# Side-chain replacements in a minibinder against a cyclic nucleotide-binding domain-containing protein

Target, a cyclic nucleotide-binding domain-containing protein from Burkholderiales: MPLFRRPPASRASPTLRDWTPRIVDVLLRMPAWLRLGKTEARILAGYMDIQFVPAGIVFIRQDDPTHADGMMLLLDGEVSVEKSANQQADSLVVSIAQPGALLGEMGILNDAPRSASCVAYTDVVLALLTREALERLVSEFPPVAAKLALGIASRLAERLRSTSSKLSTLSQVTAAMHPTLDASTLAGGLKRNKARRQ

Starting binder: RRRRRRRRDDDDDDDDDEDEFMEREFHEIFRKMDKMLEKDRKLLEKLEKDDDDSPETREQYEKVERPYERILKVRKFLQRLFRAQFA

Predicted starting complex, target first:
């Protein structure tokens, strides 16, 4: 089990709360790409486990080879999303995620390594959907699983389209700044040839 | 024709509308993902044809291949769900 698993309800009052209404509320406020009705949101919430993460704790690690943790829905608190160019280099804060954010959703469908680290910026409350729970949802409530998977896939496609556009722009800028790195510049001239004014 | 009559005691229309909506959503995401896969596939084929084993070409190849494989896995997962729902 992930280190984020809460102990049994032996802790004080926060561990005794029913978080299902909060999960449903957050799910119903999701962007239009996740079109769940109230009943469907309650069903999905029943497959999620509540995780409490104290401020400062890293609960998703970039490039972690394990994928058993699944997808997390931020119910309360703020999360620092951080990336580094390599595993040991300086990390940069990419964003501060707010309640309603999905974390780790990119890998639940495709087993990809985590693309960023997530650090609790404040104390946070998460709803965890494991890969195993997703497969149970697929088996037991296929229409709900389909809506969730379509929503995640739409986010994935949009992020990859956005990233691909940025990488293409950076490649064009890099080629313009370093023409000797572009093998075609040896035959066609500098960063831009005769077509740059068209 | 934009007639707005809903009979609340006929749930069959609501189920059919949701099924049609969901099927359309699958088709739309398939179209988007298949376009992305085709673009990346062509780029990978071009990089393979260049006969350039330089570290820079290998790095560029991997930067395209990783997203390609990730999209492909999601596409296959969605196909499985589509068949379970509509086959």

All structures and binding changes described here were predicted by computation, and none was measured.

## Phe21 to Tyr

The model suggested that changing the binder's Phe21 to Tyr left affinity about where it was in the starting design, the first template. Either ring lay against the target's Arg35 from the binder's first helix, so the added hydroxyl apparently offered little. The binder shifted, and its Leu78 lost touch with the target's Leu150. The template was kept.

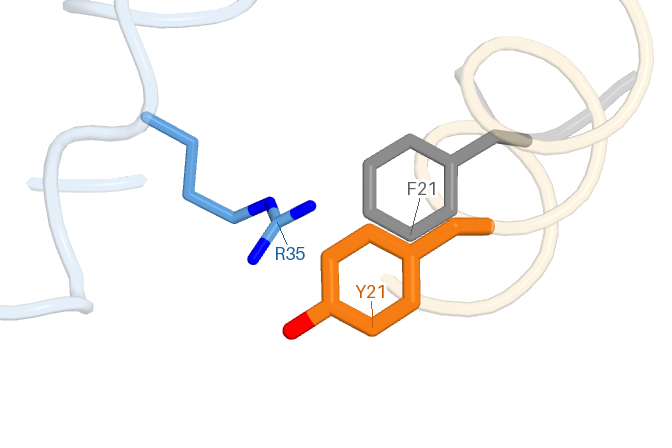
Phe21 to Tyr beside the target's Arg35, with the old side chain in gray, the new one in orange and target residues in blue. Each close-up shows one of several predicted models, with close polar atoms joined by dashes; only those that persist from model to model count as bonds in the text.

## Phe26 to Gln

For Phe26 to Gln, predicted binding was much weaker. The phenyl ring had covered Ala146 and Leu150 on a target helix, and the mutant could not be placed reliably. A polar amide was probably a poor cover for this nonpolar patch.

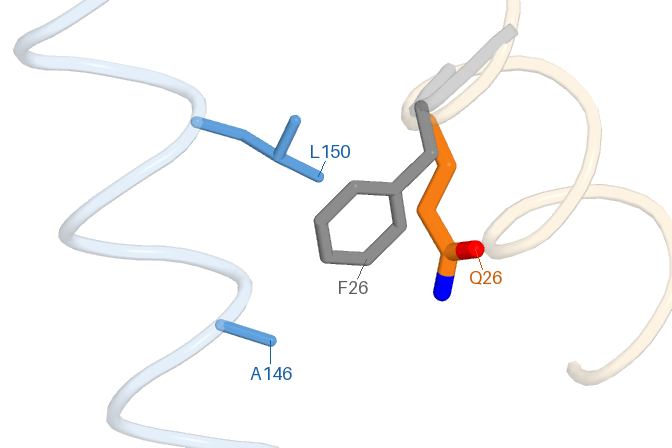
Phe26 to Gln near the target's Ala146 and Leu150, with the mutant laid onto the template's pose.

## Arg70 to Tyr and Phe77 to Ile

The mutant combining Arg70 to Tyr with Phe77 to Ile looked like a far worse binder in the model. In the template's second helix, Arg70 had met the target's loop residues Asn110 and Ala112, with a backbone hydrogen bond to Asn110. Phe77 had rested against the target's Leu109, Leu134 and Ala149. No dependable arrangement emerged, and either replacement could have been responsible.

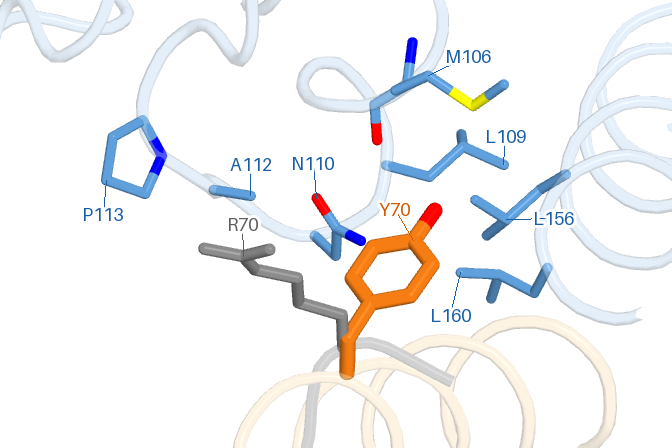
Arg70 to Tyr, laid onto the template's pose, near target residues including Leu109, Asn110 and Ala112.

## Ile29 to Leu and Lys63 to Glu

Introducing Ile29 to Leu and Lys63 to Glu gave looser predicted binding. Ile29 had touched the target's Ala153, while Lys63 had no lasting partner. One replacement moved a side-chain branch and the other reversed a charge, but the mutant's position was too uncertain to show which mattered.

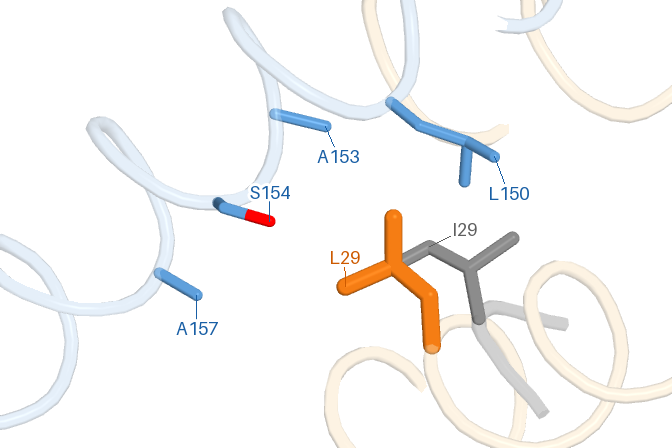
Ile29 to Leu among the target's Leu150, Ala153, Ser154 and Ala157.

## Glu25 to Arg and Glu69 to Asp

The mutant with Glu25 to Arg and Glu69 to Asp was expected to bind about as well as the template. Glu25 had only grazed the target's Leu150, whereas the longer arginine settled against it in a shifted pose. Neither acid at position 69 engaged the target steadily. The added contact brought no clear benefit, and neither replacement was kept.

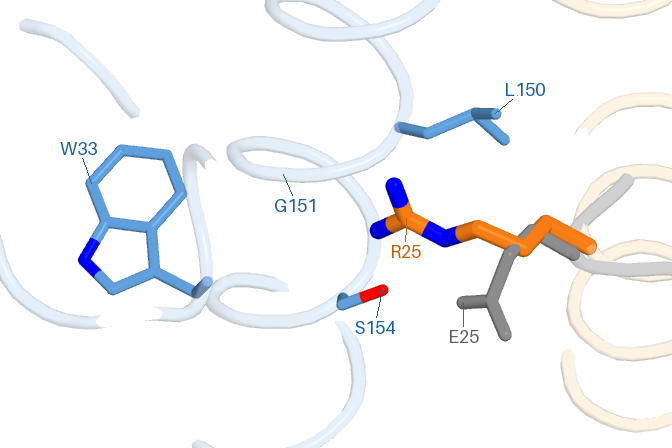
Glu25 to Arg near the target's Trp33, Leu150, Gly151 and Ser154.

## Glu18 to Lys and Gln85 to Trp

The model suggested that Glu18 to Lys with Gln85 to Trp lowered affinity. Glu18 had formed a salt bridge with the target's Lys147, despite sitting near the like-charged target residue Glu40. Lysine held no steady contact. Near the end of the second helix, Gln85 had skimmed the target's Pro142, Pro143 and Ala146, and tryptophan leaned on the last two as the binder moved. The lost bridge may have outweighed that packing, or the large ring may itself have fitted poorly.

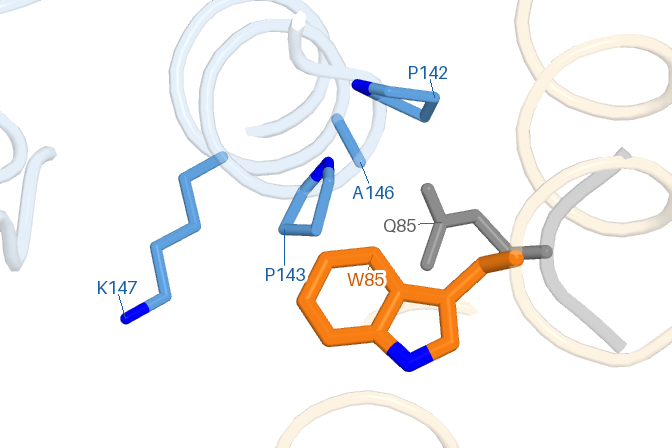
Gln85 to Trp beside the target's Pro142, Pro143, Ala146 and Lys147.

## Ile29 to Val and Arg80 to Glu

For Ile29 to Val with Arg80 to Glu, computed binding was far weaker, and the mutant found no trustworthy position. Valine shortened the side chain that had reached the target's Ala153. Glutamate put a negative charge where Arg80 had formed a salt bridge with the target's Glu135, plausibly turning attraction into repulsion.

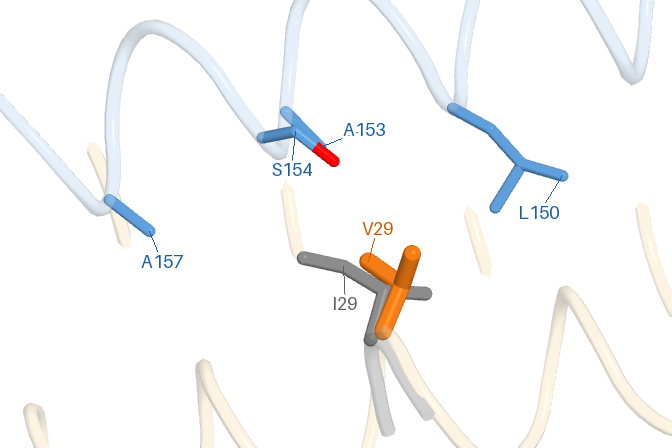
Ile29 to Val among the target's Leu150, Ala153, Ser154 and Ala157.

## Lys39 to Tyr and Arg80 to Glu

The mutant pairing Lys39 to Tyr with Arg80 to Glu looked like a much poorer binder in the model. Its placement was again unresolved. Lys39 had merely brushed the target's Ser164, so it had little contact to lose. The charge reversal opposite the target's Glu135, shared with the previous mutant, was the likelier cause, although it was never tested alone.

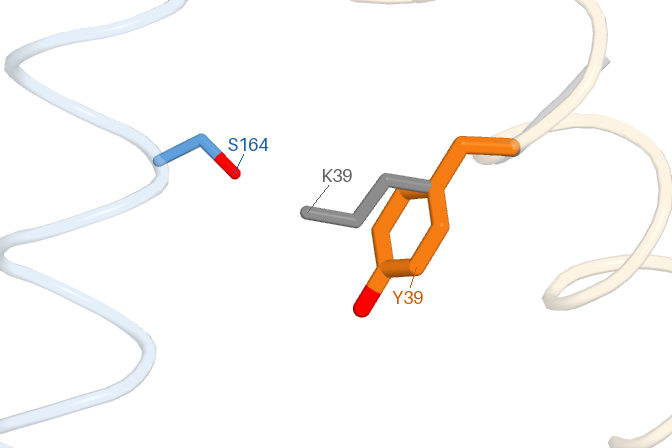
Lys39 to Tyr near the target's Ser164, with the mutant laid onto the template's pose.

## Phe26 to Tyr

Introducing Phe26 to Tyr left predicted binding roughly steady, and the template stayed. Tyrosine covered the target's Ala146 and Leu150 just as phenylalanine had. Set beside the glutamine result, this suggested that the site tolerated a polar tip as long as the broad ring remained.

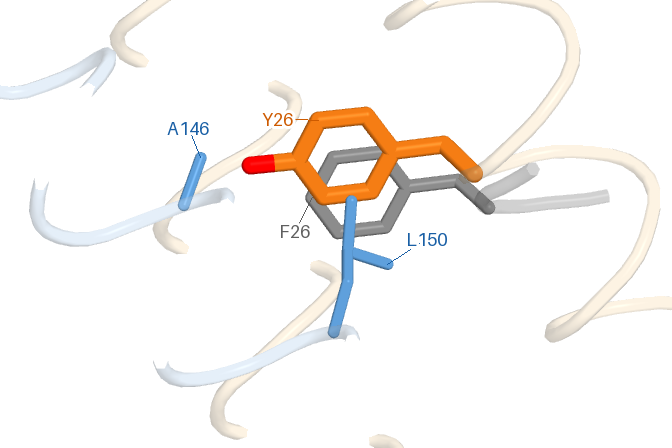
Phe26 to Tyr against the target's Ala146 and Leu150.

## Gln85 to Leu

The Gln85 to Leu mutant was predicted to bind much more tightly than the template. Where glutamine had made only glancing contact, leucine nestled against the target's Pro142 and Pro143. Proline rings offer a largely hydrocarbon surface, which probably suited a compact nonpolar side chain.

The whole binder also moved. Its Lys63 and Pro67 reached the target's Leu167 and Leu160, respectively, while its Met22 and Leu78 left the target's Leu150, so some of the gain may have arisen far from the replacement. This mutant became the template.

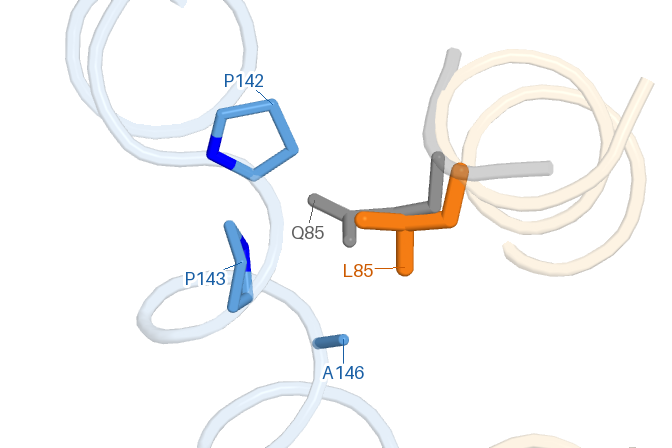
Gln85 to Leu beside the target's Pro142, Pro143 and Ala146.

## Phe26 to Val and Lys73 to His

The model suggested that Phe26 to Val with Lys73 to His sharply lowered affinity. No reliable complex was obtained. Valine was nonpolar but perhaps too short to span the target's Ala146 and Leu150 as the rings had. Histidine also displaced a lysine that had lain against the target's Asn110, so the loss could not be assigned to position 26 alone.

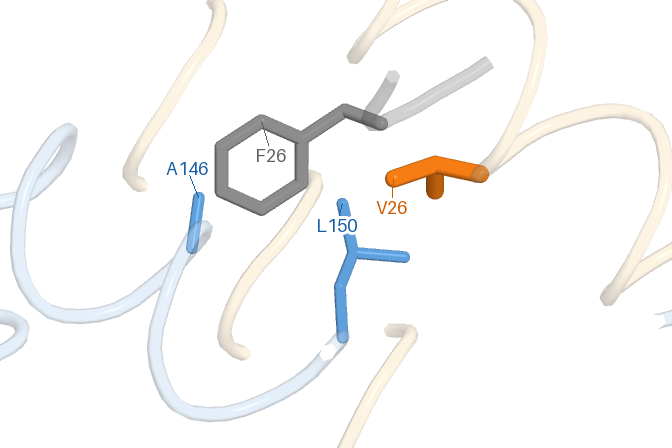
Phe26 to Val near the target's Ala146 and Leu150.

## Phe77 to Trp and Leu85 to Met

For Phe77 to Trp with Leu85 to Met, predicted binding fell steeply, and the binder's location was uncertain. Tryptophan may have crowded the space that Phe77 occupied among the target's Leu109, Leu134 and Ala149. The more flexible methionine may also have fitted the target's Pro142 and Pro143 less well than leucine.

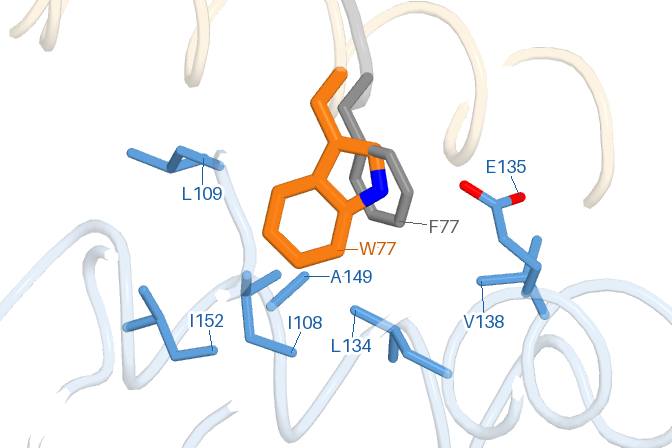
Phe77 to Trp among target residues including Leu109, Leu134, Val138 and Ala149.

## Ile29 to Leu

The mutant carrying only Ile29 to Leu looked like a worse binder than the template in the model. Both side chains touched the target's Leu150, Ala153 and Ser154, so the contacts did not explain the drop. Since the two are isomers, the placement of the branch presumably mattered. This replacement could also have contributed to the earlier decline alongside Lys63 to Glu.

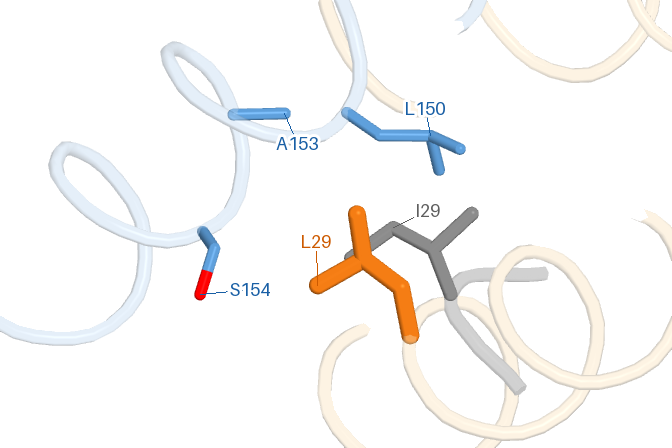
Ile29 to Leu against the target's Leu150, Ala153 and Ser154.

## Asp15 to Glu

Introducing Asp15 to Glu made little difference to predicted binding. Neither side chain held on to the target from this spot in the first helix, and the charge was conserved. The template was retained.

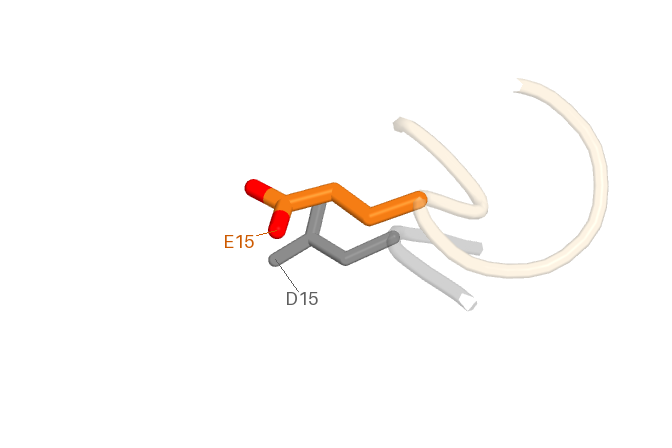
Asp15 to Glu, with no target residue close enough to be drawn.

## Glu25 to Arg and Pro67 to Leu

The mutant with Glu25 to Arg and Pro67 to Leu was expected to bind more tightly, and it became the template. Unlike the glutamate, Arg25 lay firmly along the target's Leu150 and hydrogen-bonded to the backbone of the target's Trp33. Leu67 kept proline's contact with the target's Leu160 and extended it to Thr163 and Ser164. Removing a proline may also have steadied the second helix.

In the shifted pose, the binder's Leu43 and Val64 reached the target's Ser168 and Leu167, respectively, while its Val74 left the target's Ala153 and Leu156. Arg25 had appeared in a neutral mutant before, which pointed toward Leu67, but the template had differed then and neither replacement was isolated.

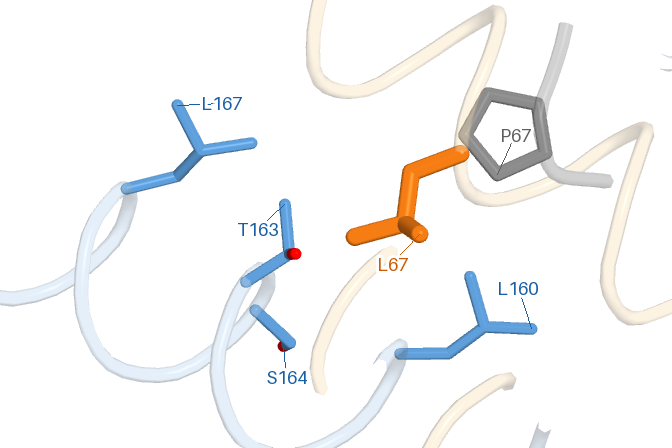
Pro67 to Leu beside the target's Leu160, Thr163, Ser164 and Leu167.

## Lys39 to Pro and Asp51 to Gly

The model suggested that Lys39 to Pro with Asp51 to Gly left affinity essentially unchanged. Lys39 had lightly touched the target's Ser164 and Ser165, and Asp51, in the loop between the binder's helices, had met the target's Leu190. The pose moved and neither new residue kept a partner, implying that these contacts contributed little. The mutant was not carried forward.

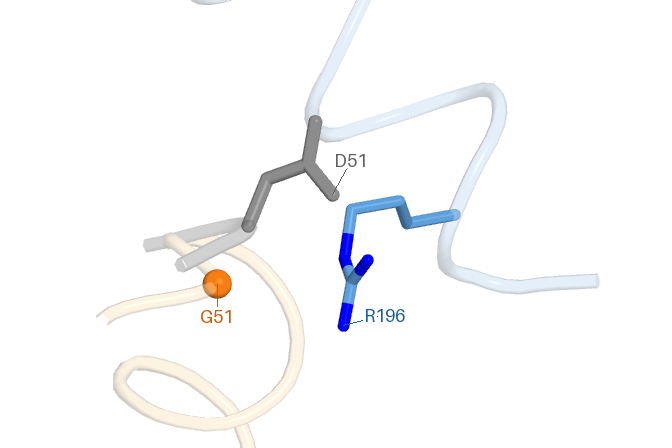
Asp51 to Gly near the target's Arg196, with the old binder laid onto the new pose.

## Arg70 to Ala and Phe77 to Leu

For Arg70 to Ala with Phe77 to Leu, predicted binding was stronger, and both replacements were kept. Ala70 touched the target's Met106, where arginine had met Asn110 and Ala112. Leu77 stayed against the target's Ala149 but gave up Leu109 and Leu134.

The smaller side chains may have let the binder settle differently. Its Met22 and Ile29 now met the target's Leu150, and its Asp40 met the target's Leu160, although some contacts with the target's Ser164, Leu167 and Ser168 were lost. The credit could not be divided between the replacements.

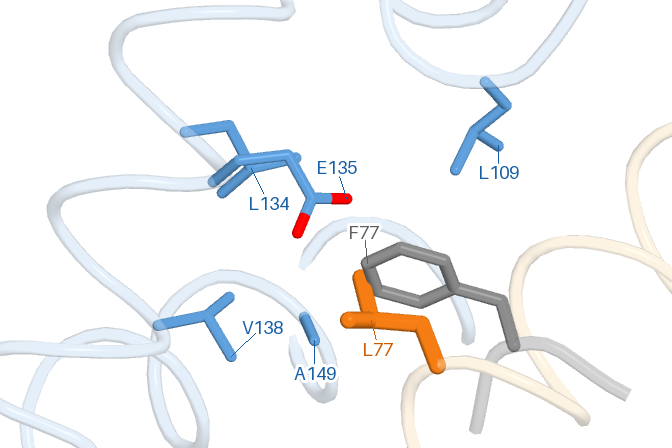
Phe77 to Leu among the target's Leu109, Leu134, Glu135, Val138 and Ala149.

## What the predictions favored

The last template was the best design overall, with a confidently modelled interface and far stronger predicted binding than the start. It carried Glu25 to Arg, Pro67 to Leu, Arg70 to Ala, Phe77 to Leu and Gln85 to Leu.

Final binder: RRRRRRRRDDDDDDDDDEDEFMERRFHEIFRKMDKMLEKDRKLLEKLEKDDDDSPETREQYEKVERLYEAILKVRKLLQRLFRALFA

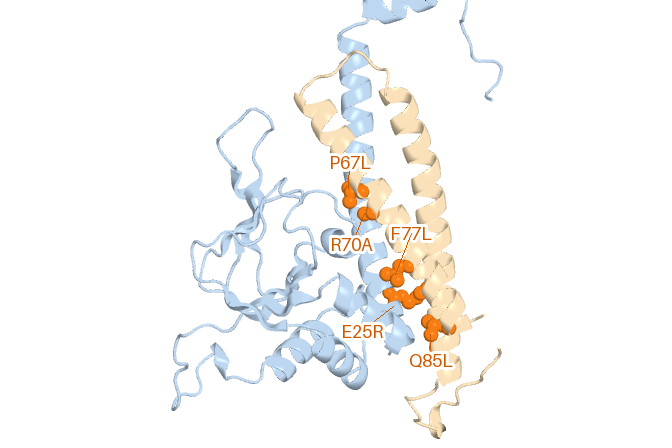
The final complex, with the target in pale blue, the binder in pale orange and side chains that differ from the start as orange spheres.

The predictions favored nonpolar side chains along the target's helical surface from Pro142 to Leu167. The clearest gain came from leucine at binder position 85, against the target's Pro142 and Pro143. Position 26 did best with Phe or Tyr over the target's Ala146 and Leu150, and position 29 with Ile beside the target's Ala153. The binder's Leu67 with Arg25, and its Ala70 with Leu77, were favored as pairs. Around this core, the best design retained salt bridges from its Glu18 to the target's Lys147 and from its Arg80 to the target's Glu135.

The predictions argued against Gln at binder position 26 and Leu at 29. On the weaker evidence of paired replacements, they also discouraged reversing the charge at 18 or 80, shrinking 26 or 29 to Val, and placing Ile or Trp at 77.